Tuning an antibody against Cas2

One lysine sits at the heart of this site on Cas2, the CRISPR-associated endoribonuclease of Ferroacidibacillus organovorans. It projects from a helix crowded with positive charges, and the starting antibody Fv meets it with an aromatic ring, an aspartate and the backbone of its CDR-H3 loop. All structures and binding changes here are computed predictions, not measurements.

Target sequence: MAIGRSFYLICYDIRDQKRWRKCHKLLKSYGAPLQYSIFQCHLSKTTMSKLRWELSVIFAEEDSLLIAPIHDADVNRIVQWNVKNIIEKKEDRFKLF

Starting antibody: VH: DVQLKQSGSSLVQPSQSLSVTCTVSGFSLTGYRVHWVRQSPGKGLEWLGVIYIAGNADYNAAFISRLSITKDNSKSQVFFKMNSLQARDTAIYYCARERFDLDADDEIDYWGQGTSVTVSS VL: DIQVTQTPSSLSASLGGKVTITCKTSQDVYNFLAWYQHKPGKGPRLLIHYASTLQPGIPSRFSGSGSGRDYSFSISNLEPEDIATYYCLQDFPSDTFGGGTKLEIK

Predicted complex (target, then binder):
């Protein structure tokens, strides 16, 4: 079992310019944008918990957030077209034993 | 009591690499971002890149092929490396902290003293 | 990439006078533009962020305004310590400095 990082898609809709900029800059510390309000992140559970806390400080009640964990096998099946920061495919590490 | 202290001035031969260390105090690299900016005679201030809390970095597109920014949180140090220097890279190089307060505005607020780099021709 | 055009590149003014510096951006930057003062031998000093918000401890004779693609920075009641080079920084979605304005006081 691989211990550590999981792949996450983070999608948000923020109604205020300053909060939007703050969220975008925060997420740049953890991952890379795929679209204007969609990020990819490869994070441990501990780091994701920290990020979720930080996002909760930024967000207002009118804002929305989706955090989707993606299994490695399903990451390899993501279809990409004109993606600013291409999602790298995962290797099956257990095949090596 | 926030400080960013940079390693000293350099004379560099063409095609050689520049390494600058920015040692920070009064804040933690686990909570703040650090930017690199240079001032050159021909272009004034030019943004070069940033290292984020998690250790990932973004770079100015003009420099991405030859620039690396890394850090060591336990040593409170940020490392700037630029390869393949030419005469046009003669400049003063700065590290700078981006103030991060989750419920207030962000801005680059504290700057290092600068590192003067001369590339001989 | 966002282009930032700062004008003028230099200016000279009298003590007690007023100067205005402009930065134009190639696209709307939603007031995410800051103004810095840079003196030789020191790191840049942040004066104004979010187009018009004065930093704590900065005298009120410094001001900023603008929106969209057009931003202005003014210094009134010019003092000898205002001799410096001034820069705008567009800091969202990317980071781009203007070309700078060298201010001299005659």
């Amino acid at each position: 079992m691989a211990i550590g990082r999981s792949f996450y898609l983070i999608c948000y809709d923020i109604r205020d310019q300053k909060r939007w900029r703050k969220c975008h800059k925060l997420l740049k510390s953890y991952g890379a944008p795929l679209q204007y309000s969609i990020f990819q992140c490869h994070l441990s559970k501990t780091t994701m918990s920290k990020l979720r806390w930080e996002l909760s400080v930024i967000f207002a009640e009118e804002d929305s957030l989706l955090i989707a964990p993606i299994h490695d096998a399903d990451v390899n099946r993501i279809v990409q077209w004109n993606v600013k920061n291409i999602i790298e495919k995962k290797e099956d590490r257990f095949k090596l034993f | 009591d926030v400080q960013l202290k940079q390693s000293g001035s350099s004379l560099v031969q063409p095609s050689q690499s520049l390494s600058v260390t920015c040692t920070v105090s009064g804040f933690s690299l686990t909570g703040y971002r650090v930017h690199w900016v240079r001032q050159s005679p021909g272009k004034g201030l030019e943004w070069l890149g940033v290292i984020y809390i998690a250790g990932n970095a973004d770079y100015n597109a003009a420099f991405i092929s030859r620039l690396s920014i890394t850090k060591d949180n336990s040593k409170s140090q940020v490392f700037f490396k630029m390869n393949s220097l030419q005469a046009r890279d003669t400049a003063i190089y700065y590290c700078a902290r981006e103030r991060f307060d989750l419920d207030a505005d962000d801005e680059i607020d504290y700057w290092g003293q600068g590192t003067s780099v001369t590339v001989s021709s | 990439d966002i282009q930032v055009t700062q004008t003028p590149s230099s200016l000279s003014a009298s003590l007690g006078g007023k100067v205005t510096i402009t930065c134009k951006t190639s696209q709307d930057v939603y007031n995410f533009l800051a103004w810095y003062q840079h003196k030789p031998g020191k790191g840049p000093r942040l004066l104004i962020h979010y187009a018009s918000t004065l930093q704590p401890g900065i005298p009120s004779r410094f001001s900023g305004s603008g929106s969209g693609r057009d931003y202005s920075f003014s210094i009134s009641n010019l003092e000898p310590e205002d001799i410096a080079t001034y820069y705008c920084l567009q800091d969202f979605p990317s980071d781009t400095f203007g070309g700078g304005t060298k201010l001299e006081i005659k």

That lysine is Lys22. Target residues carry no prefix, while H: and L: mark the antibody's heavy and light chains, each numbered sequentially. Every round mutates the working design, the best so far, and is compared with it.

1. The opening round combines H:Ala54Leu, H:Asp106Thr and L:Phe92Leu. The alanine grazes Ser29, the aspartate forms a salt bridge with Lys22, and the phenylalanine lies against Trp20, Arg21 and His24. Computed binding holds about level, so the starting design stays. H:Leu54 reaches Tyr30, H:Thr106 hydrogen-bonds to Arg21 and Lys25, and L:Leu92 keeps only Trp20. New contacts, including a salt bridge from L:Asp91 to Lys25, may offset the losses.

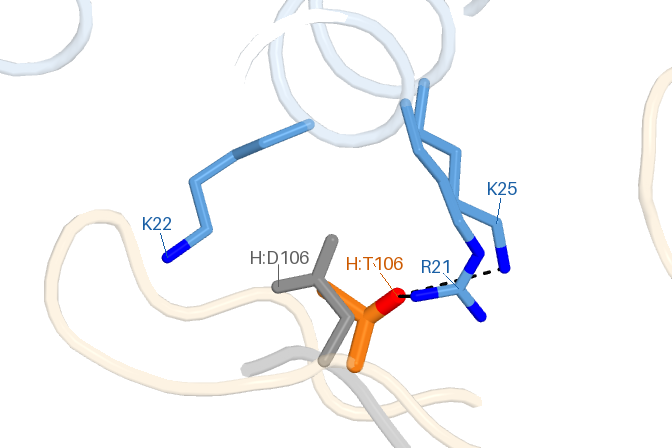
H:Asp106Thr, with the old side chain in gray, the new one in orange, and target residues Arg21, Lys22 and Lys25 in blue. These views use one predicted model apiece and draw its polar contacts as dashes; some don't hold up in repeat predictions, and the text doesn't count them.

2. L:Phe32Gln and L:Tyr50Lys replace a CDR-L1 ring touching Gln17, Lys18 and Arg21 and a CDR-L2 ring touching Lys18. The pair comes out far behind in the prediction and is dropped. No reliable binding arrangement emerges. The rings probably cushion the target's long side chains, and a lysine near Lys18 may add repulsion.

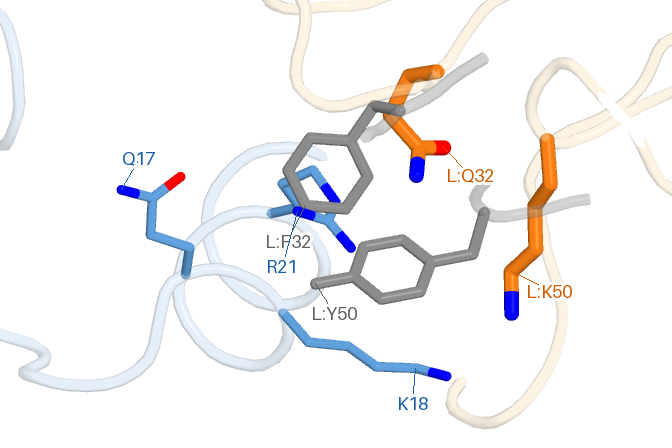
L:Phe32Gln and L:Tyr50Lys beside Gln17, Lys18 and Arg21.

3. H:Ile53Leu, H:Asp103Arg and L:Ser94Leu alter the fringe: the isoleucine just brushes Ser29, and the others have no lasting target contact. Computed binding goes up, and all three join the working design. H:Arg103 now rests against Val57, while the leucines add no contacts. L:Asp91 gains a backbone hydrogen bond to Arg21, and L:Phe92 leaves His24. Arginine's longer reach may help, but no mutation is isolated here.

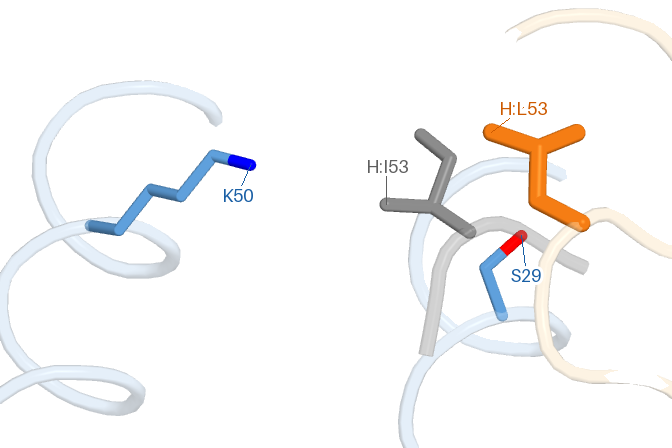
H:Ile53Leu with Ser29 and Lys50.

4. H:Asp101Glu lengthens a CDR-H3 residue whose backbone hydrogen-bonds to Lys22. The prediction hardly moves, and aspartate stays. Glutamate makes the same bond, which plausibly depends little on the side chain.

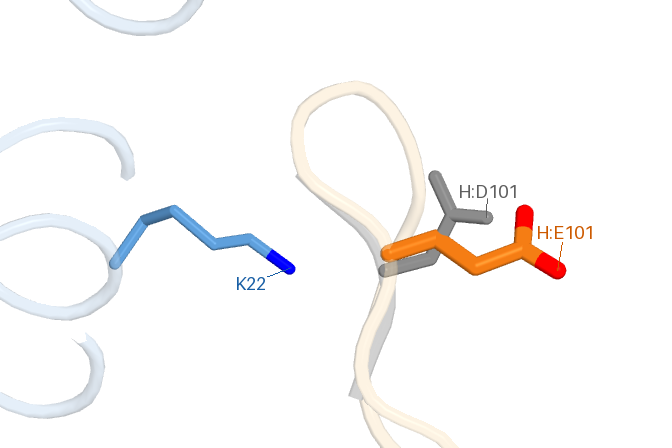
H:Asp101Glu next to Lys22.

5. H:Ala54Leu returns alone, at a CDR-H2 position that now touches Ser29. Computed binding is about the same, so the mutation is set aside. Leucine contacts Tyr30 instead, apparently an even trade.

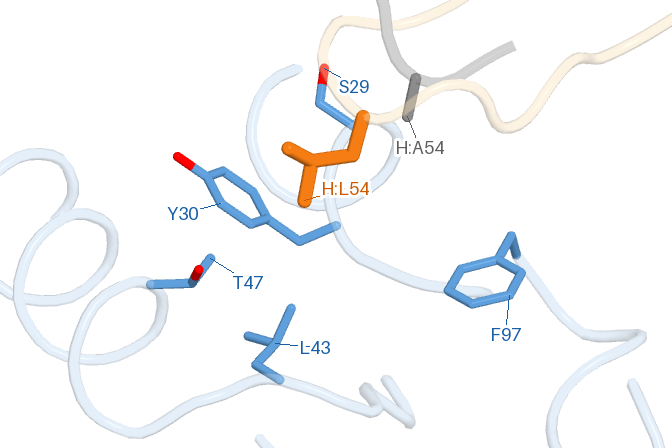
H:Ala54Leu with Ser29, Tyr30, Leu43, Thr47 and Phe97.

6. H:Tyr52Gln, H:Arg103Trp and L:Asp91Trp arrive together. The tyrosine leans on Lys28, the arginine touches Val57, and the aspartate's backbone bonds to Arg21. Computed binding goes down sharply, and none is kept. The antibody cannot be placed with confidence, so the cause is uncertain: losing the ring at Lys28 and crowding by either tryptophan are both plausible.

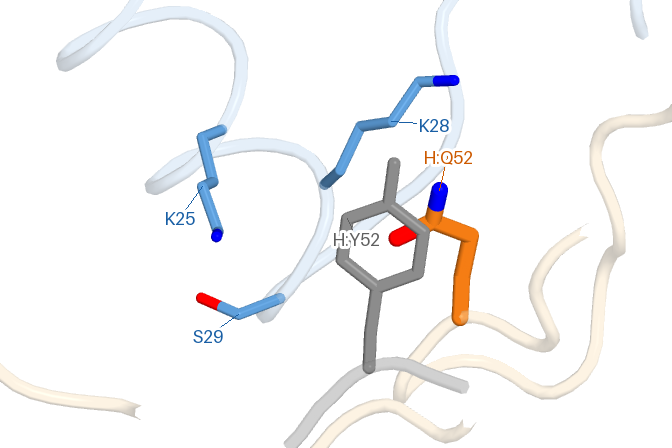
H:Tyr52Gln near Lys25, Lys28 and Ser29.

7. L:Phe92Met swaps the CDR-L3 ring against Trp20 and Arg21 for a flexible hydrophobic chain. The prediction is roughly a tie, and phenylalanine remains. Methionine keeps both partners while L:Pro93 picks up His24, suggesting that this spot does not require a ring.

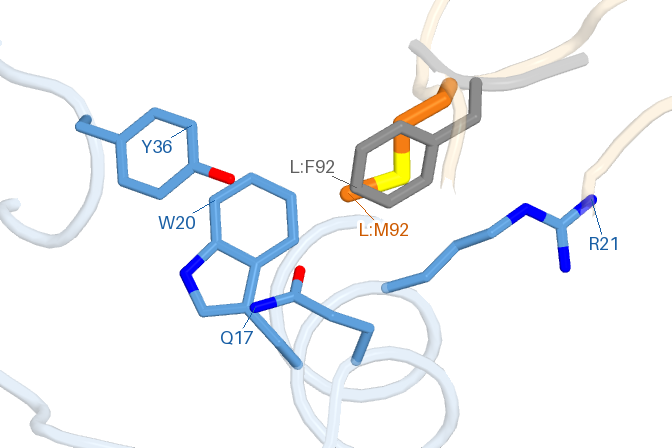
L:Phe92Met with Gln17, Trp20, Arg21 and Tyr36.

8. H:Phe100Ile changes a CDR-H3 residue lying across Lys22, Lys25 and Leu26. Computed binding shows little change, and the working design stands. Isoleucine has no stable target contact, and H:Asp106 loses its salt bridge to Lys25. The contacts do not explain why these losses cost so little.

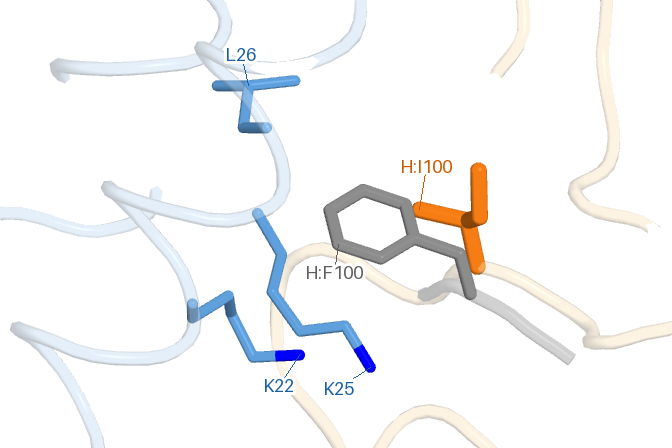
H:Phe100Ile beside Lys22, Lys25 and Leu26.

9. H:Leu102Pro and H:Asp105Ala both fall in CDR-H3. The leucine nestles against Trp53, Glu54, Val57 and Ile58, and the aspartate pairs with Lys18. This variant comes out behind in the prediction and is discarded. Proline loses Trp53, and alanine only skims Lys22. Reduced packing, a constrained backbone or the missing salt bridge could each contribute.

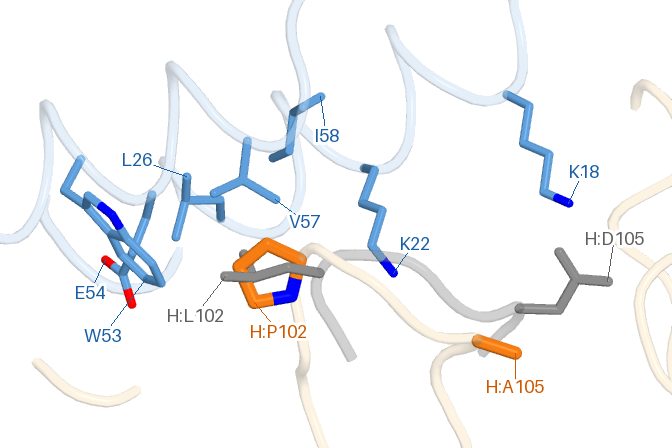
H:Leu102Pro and H:Asp105Ala with Lys18, Lys22, Trp53, Glu54, Val57 and Ile58.

10. H:Leu102Tyr puts a ring where leucine meets Trp53, Glu54, Val57 and Ile58. Computed binding stays about even, so leucine is retained. Tyrosine holds those contacts and adds a hydrogen bond to Glu54, while H:Phe100 loses Lys25. The patch seems to accept a larger residue without rewarding the extra bond.

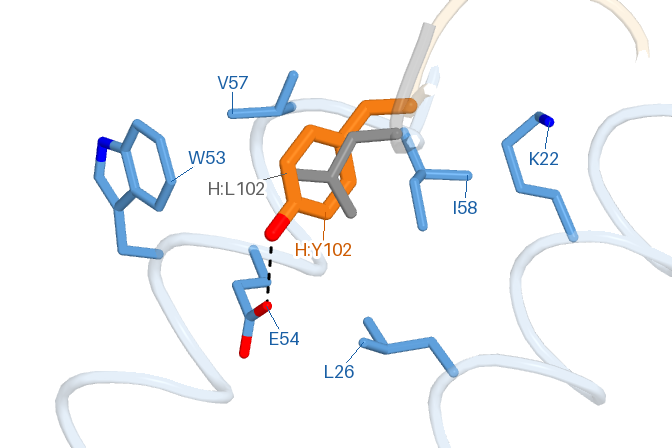
H:Leu102Tyr among Leu26, Trp53, Glu54, Val57 and Ile58.

11. H:Phe100Tyr adds a hydroxyl to the ring spanning Lys22, Lys25 and Leu26. Neither version clearly leads in the prediction, and phenylalanine stays. Tyrosine touches only Leu26, and the H:Leu53 backbone gains a bond to Ser29. Together with round 8, this suggests that the exact packing at H:100 matters little.

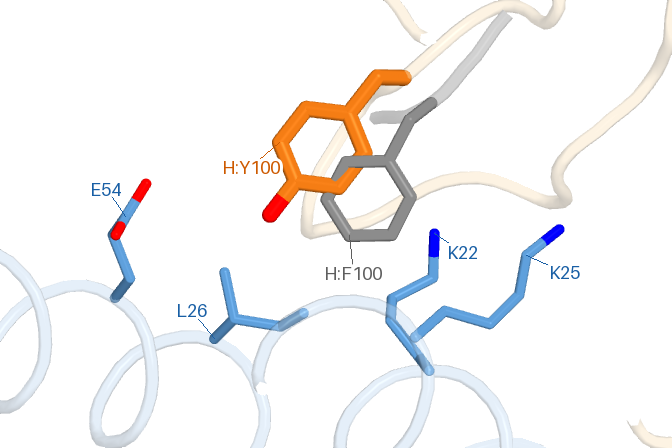
H:Phe100Tyr with Lys22, Lys25, Leu26 and Glu54.

12. L:Phe32Tyr and L:Asp91His change the ring over Gln17, Lys18 and Arg21 and a residue whose backbone bonds to Arg21. Computed binding is essentially unchanged, and neither is adopted. Tyrosine still covers Lys18 and Arg21, while histidine keeps the backbone bond and adds a side-chain bond to Arg21. Both appear to preserve the main job of the residue they replace.

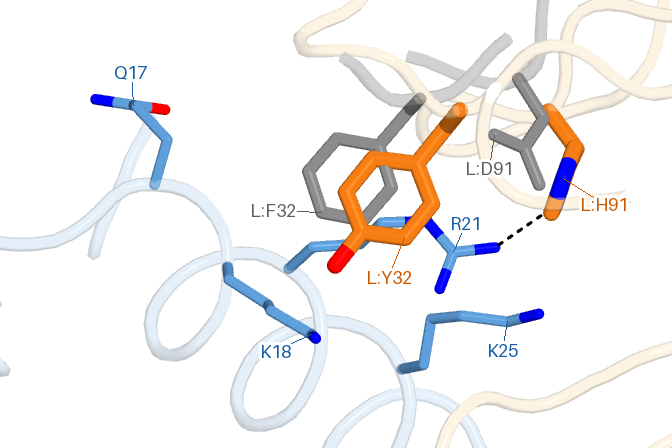
L:Phe32Tyr and L:Asp91His near Gln17, Lys18, Arg21 and Lys25.

13. H:Leu102Trp and H:Asp106Thr replace the leucine on the Trp53 patch and the aspartate bridging Lys22 and Lys25. The prediction puts this pair far behind, and it is dropped. There is no dependable bound structure to inspect. Threonine was tolerated among other mutations in round 1, so tryptophan's bulk is a suspect, alone or combined with the lost charge.

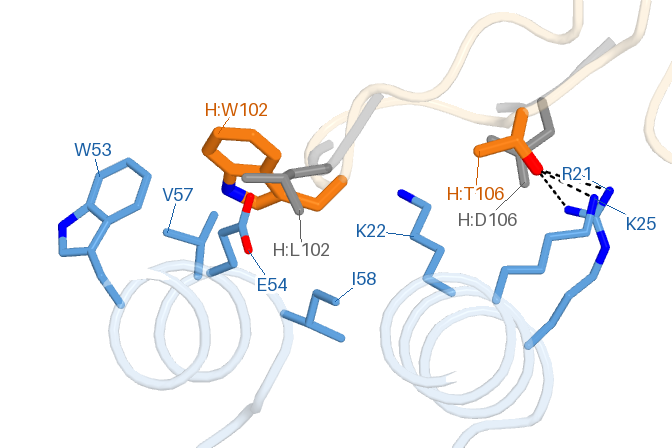
H:Leu102Trp and H:Asp106Thr with Arg21, Lys22, Lys25, Trp53, Val57 and Ile58.

14. H:Asp106Trp and L:Phe32Glu alter that same partner of Lys22 and Lys25, along with the ring on Gln17, Lys18 and Arg21. Computed binding goes down steeply, leaving the working design as it is. The antibody's placement is too uncertain to read contacts. A bulky ring may fit poorly between the lysines, and glutamate may be no substitute for aromatic packing despite its complementary charge.

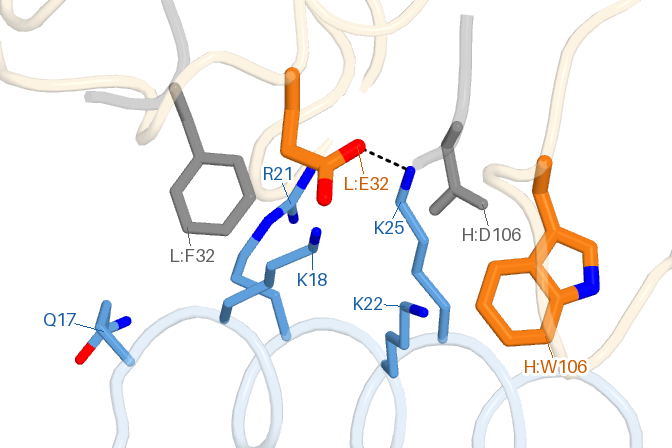
H:Asp106Trp and L:Phe32Glu with Gln17, Lys18, Arg21, Lys22 and Lys25.

15. H:Asn56Glu and H:Asp101Met replace an asparagine that hydrogen-bonds to the Lys28 backbone and an aspartate whose own backbone bonds to Lys22. The variant comes out behind in the prediction and is not kept. Methionine preserves the Lys22 bond, but glutamate loses Lys28 and merely grazes Gly31 and Ala32. Unlike asparagine, glutamate has no side-chain hydrogen-bond donor, which may explain the decline, though removing negative charge at H:101 could also matter.

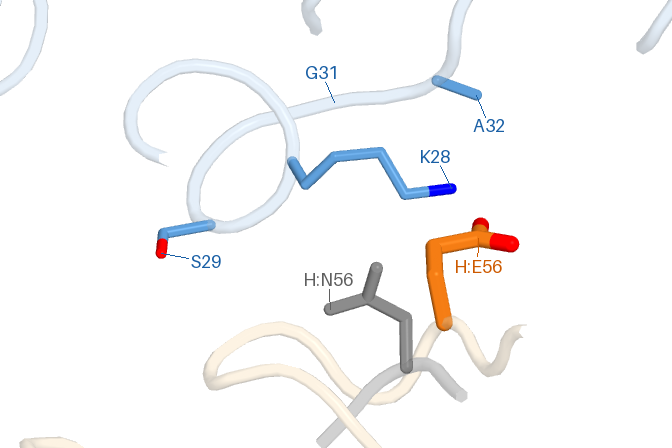
H:Asn56Glu beside Lys28, Ser29, Gly31 and Ala32.

16. H:Leu102Gln and L:Phe32Thr bring polar side chains to the positions covering the Trp53 patch and Gln17, Lys18 and Arg21. Computed binding goes down, so both are set aside. Glutamine bonds to Glu54 but loses Trp53, and threonine reaches only Arg21. Thinner hydrophobic packing at either site is a likely cause.

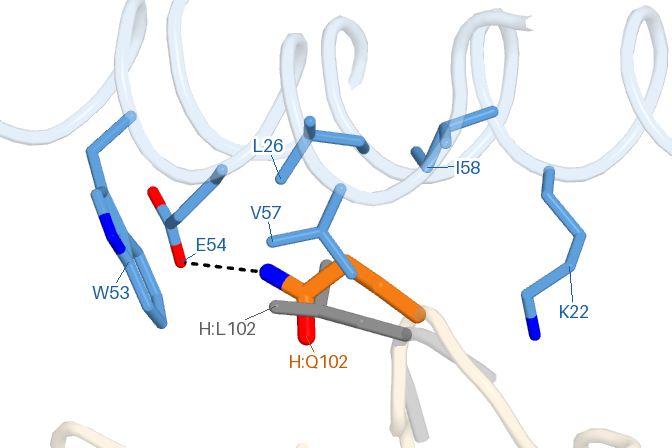
H:Leu102Gln with Leu26, Trp53, Glu54, Val57 and Ile58.

17. H:Ala54Leu now comes with L:Pro93Ile. The alanine touches Ser29, while the proline has no consistent target contact. The pair comes out ahead in the prediction and enters the working design. Leucine spans Ser29 and Tyr30, isoleucine meets Trp20, and H:Arg33 trades packing against Lys25 for a bond to Ser29. Since H:Ala54Leu alone was neutral in round 5, the gain probably comes from L:Pro93Ile or from the two together.

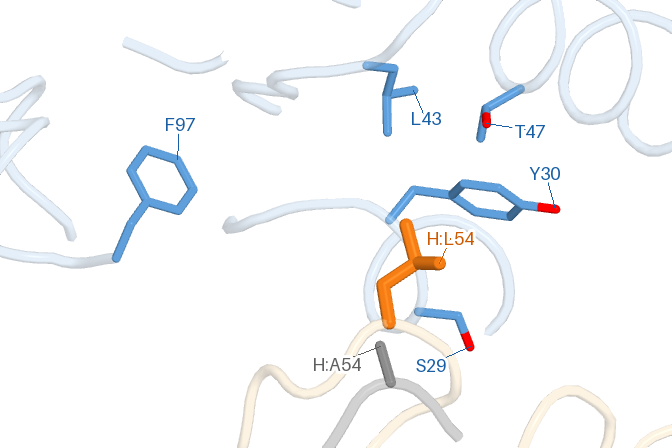
H:Ala54Leu near Ser29, Tyr30, Leu43, Thr47 and Phe97.

18. H:Arg33Phe replaces a CDR-H1 arginine that hydrogen-bonds to Ser29 and the Lys25 backbone. Computed binding goes up, and the mutation is kept. The ring lies against Lys25, the H:Leu53 backbone bonds to Ser29, and H:Asn56 bonds to the Ser29 backbone. Removing a positive charge beside this basic helix probably eases repulsion, while the ring suits the hydrocarbon stem of the lysine.

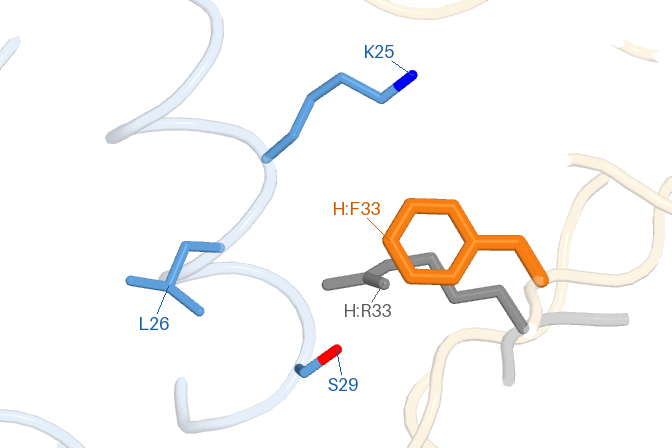
H:Arg33Phe with Lys25, Leu26 and Ser29.

The design from round 18 is the best overall. It comes out far ahead of the start in the prediction, with a confidently modelled interface, and carries H:Arg33Phe, H:Ile53Leu, H:Ala54Leu, H:Asp103Arg, L:Pro93Ile and L:Ser94Leu.

Final antibody: VH: DVQLKQSGSSLVQPSQSLSVTCTVSGFSLTGYFVHWVRQSPGKGLEWLGVIYLLGNADYNAAFISRLSITKDNSKSQVFFKMNSLQARDTAIYYCARERFDLRADDEIDYWGQGTSVTVSS VL: DIQVTQTPSSLSASLGGKVTITCKTSQDVYNFLAWYQHKPGKGPRLLIHYASTLQPGIPSRFSGSGSGRDYSFSISNLEPEDIATYYCLQDFILDTFGGGTKLEIK

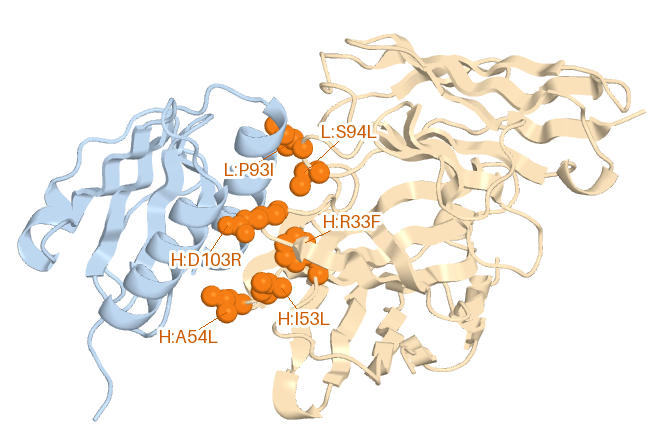
The final complex, with Cas2 in pale blue, the antibody in pale orange, and side chains that differ from the start as orange spheres.

What does this target want from a binder? The predictions favor meeting its basic helix with acids for the charged tips and aromatic rings for the stems. H:Asp58 pairs with Lys28, H:Glu98 with Lys25, H:Asp105 with Lys18, L:Asp91 with Arg21, and H:Asp106 with Arg21, Lys22 and Lys25. Not every acid appears essential, since threonine at H:106 and histidine at L:91 are each tolerated in one combination. The rings sit at H:33, H:52, L:32 and L:50, with the clearest evidence for phenylalanine over arginine at H:33.

Around that helix, the predictions favor leucine or tyrosine at H:102 for the Trp53 patch, hydrophobic side chains at L:92 and L:93 for Trp20, and asparagine at H:56 for the backbone near Lys28. H:100 accepts other sizeable hydrophobic or aromatic residues, and H:101 takes either acid.

They disfavor variants that strip the rings from L:32, L:50 or H:52, put proline or glutamine at H:102 or glutamate at H:56, or introduce tryptophan at H:102, H:103, H:106 or L:91. All of those warnings come from combined mutations, so each residue's share remains uncertain.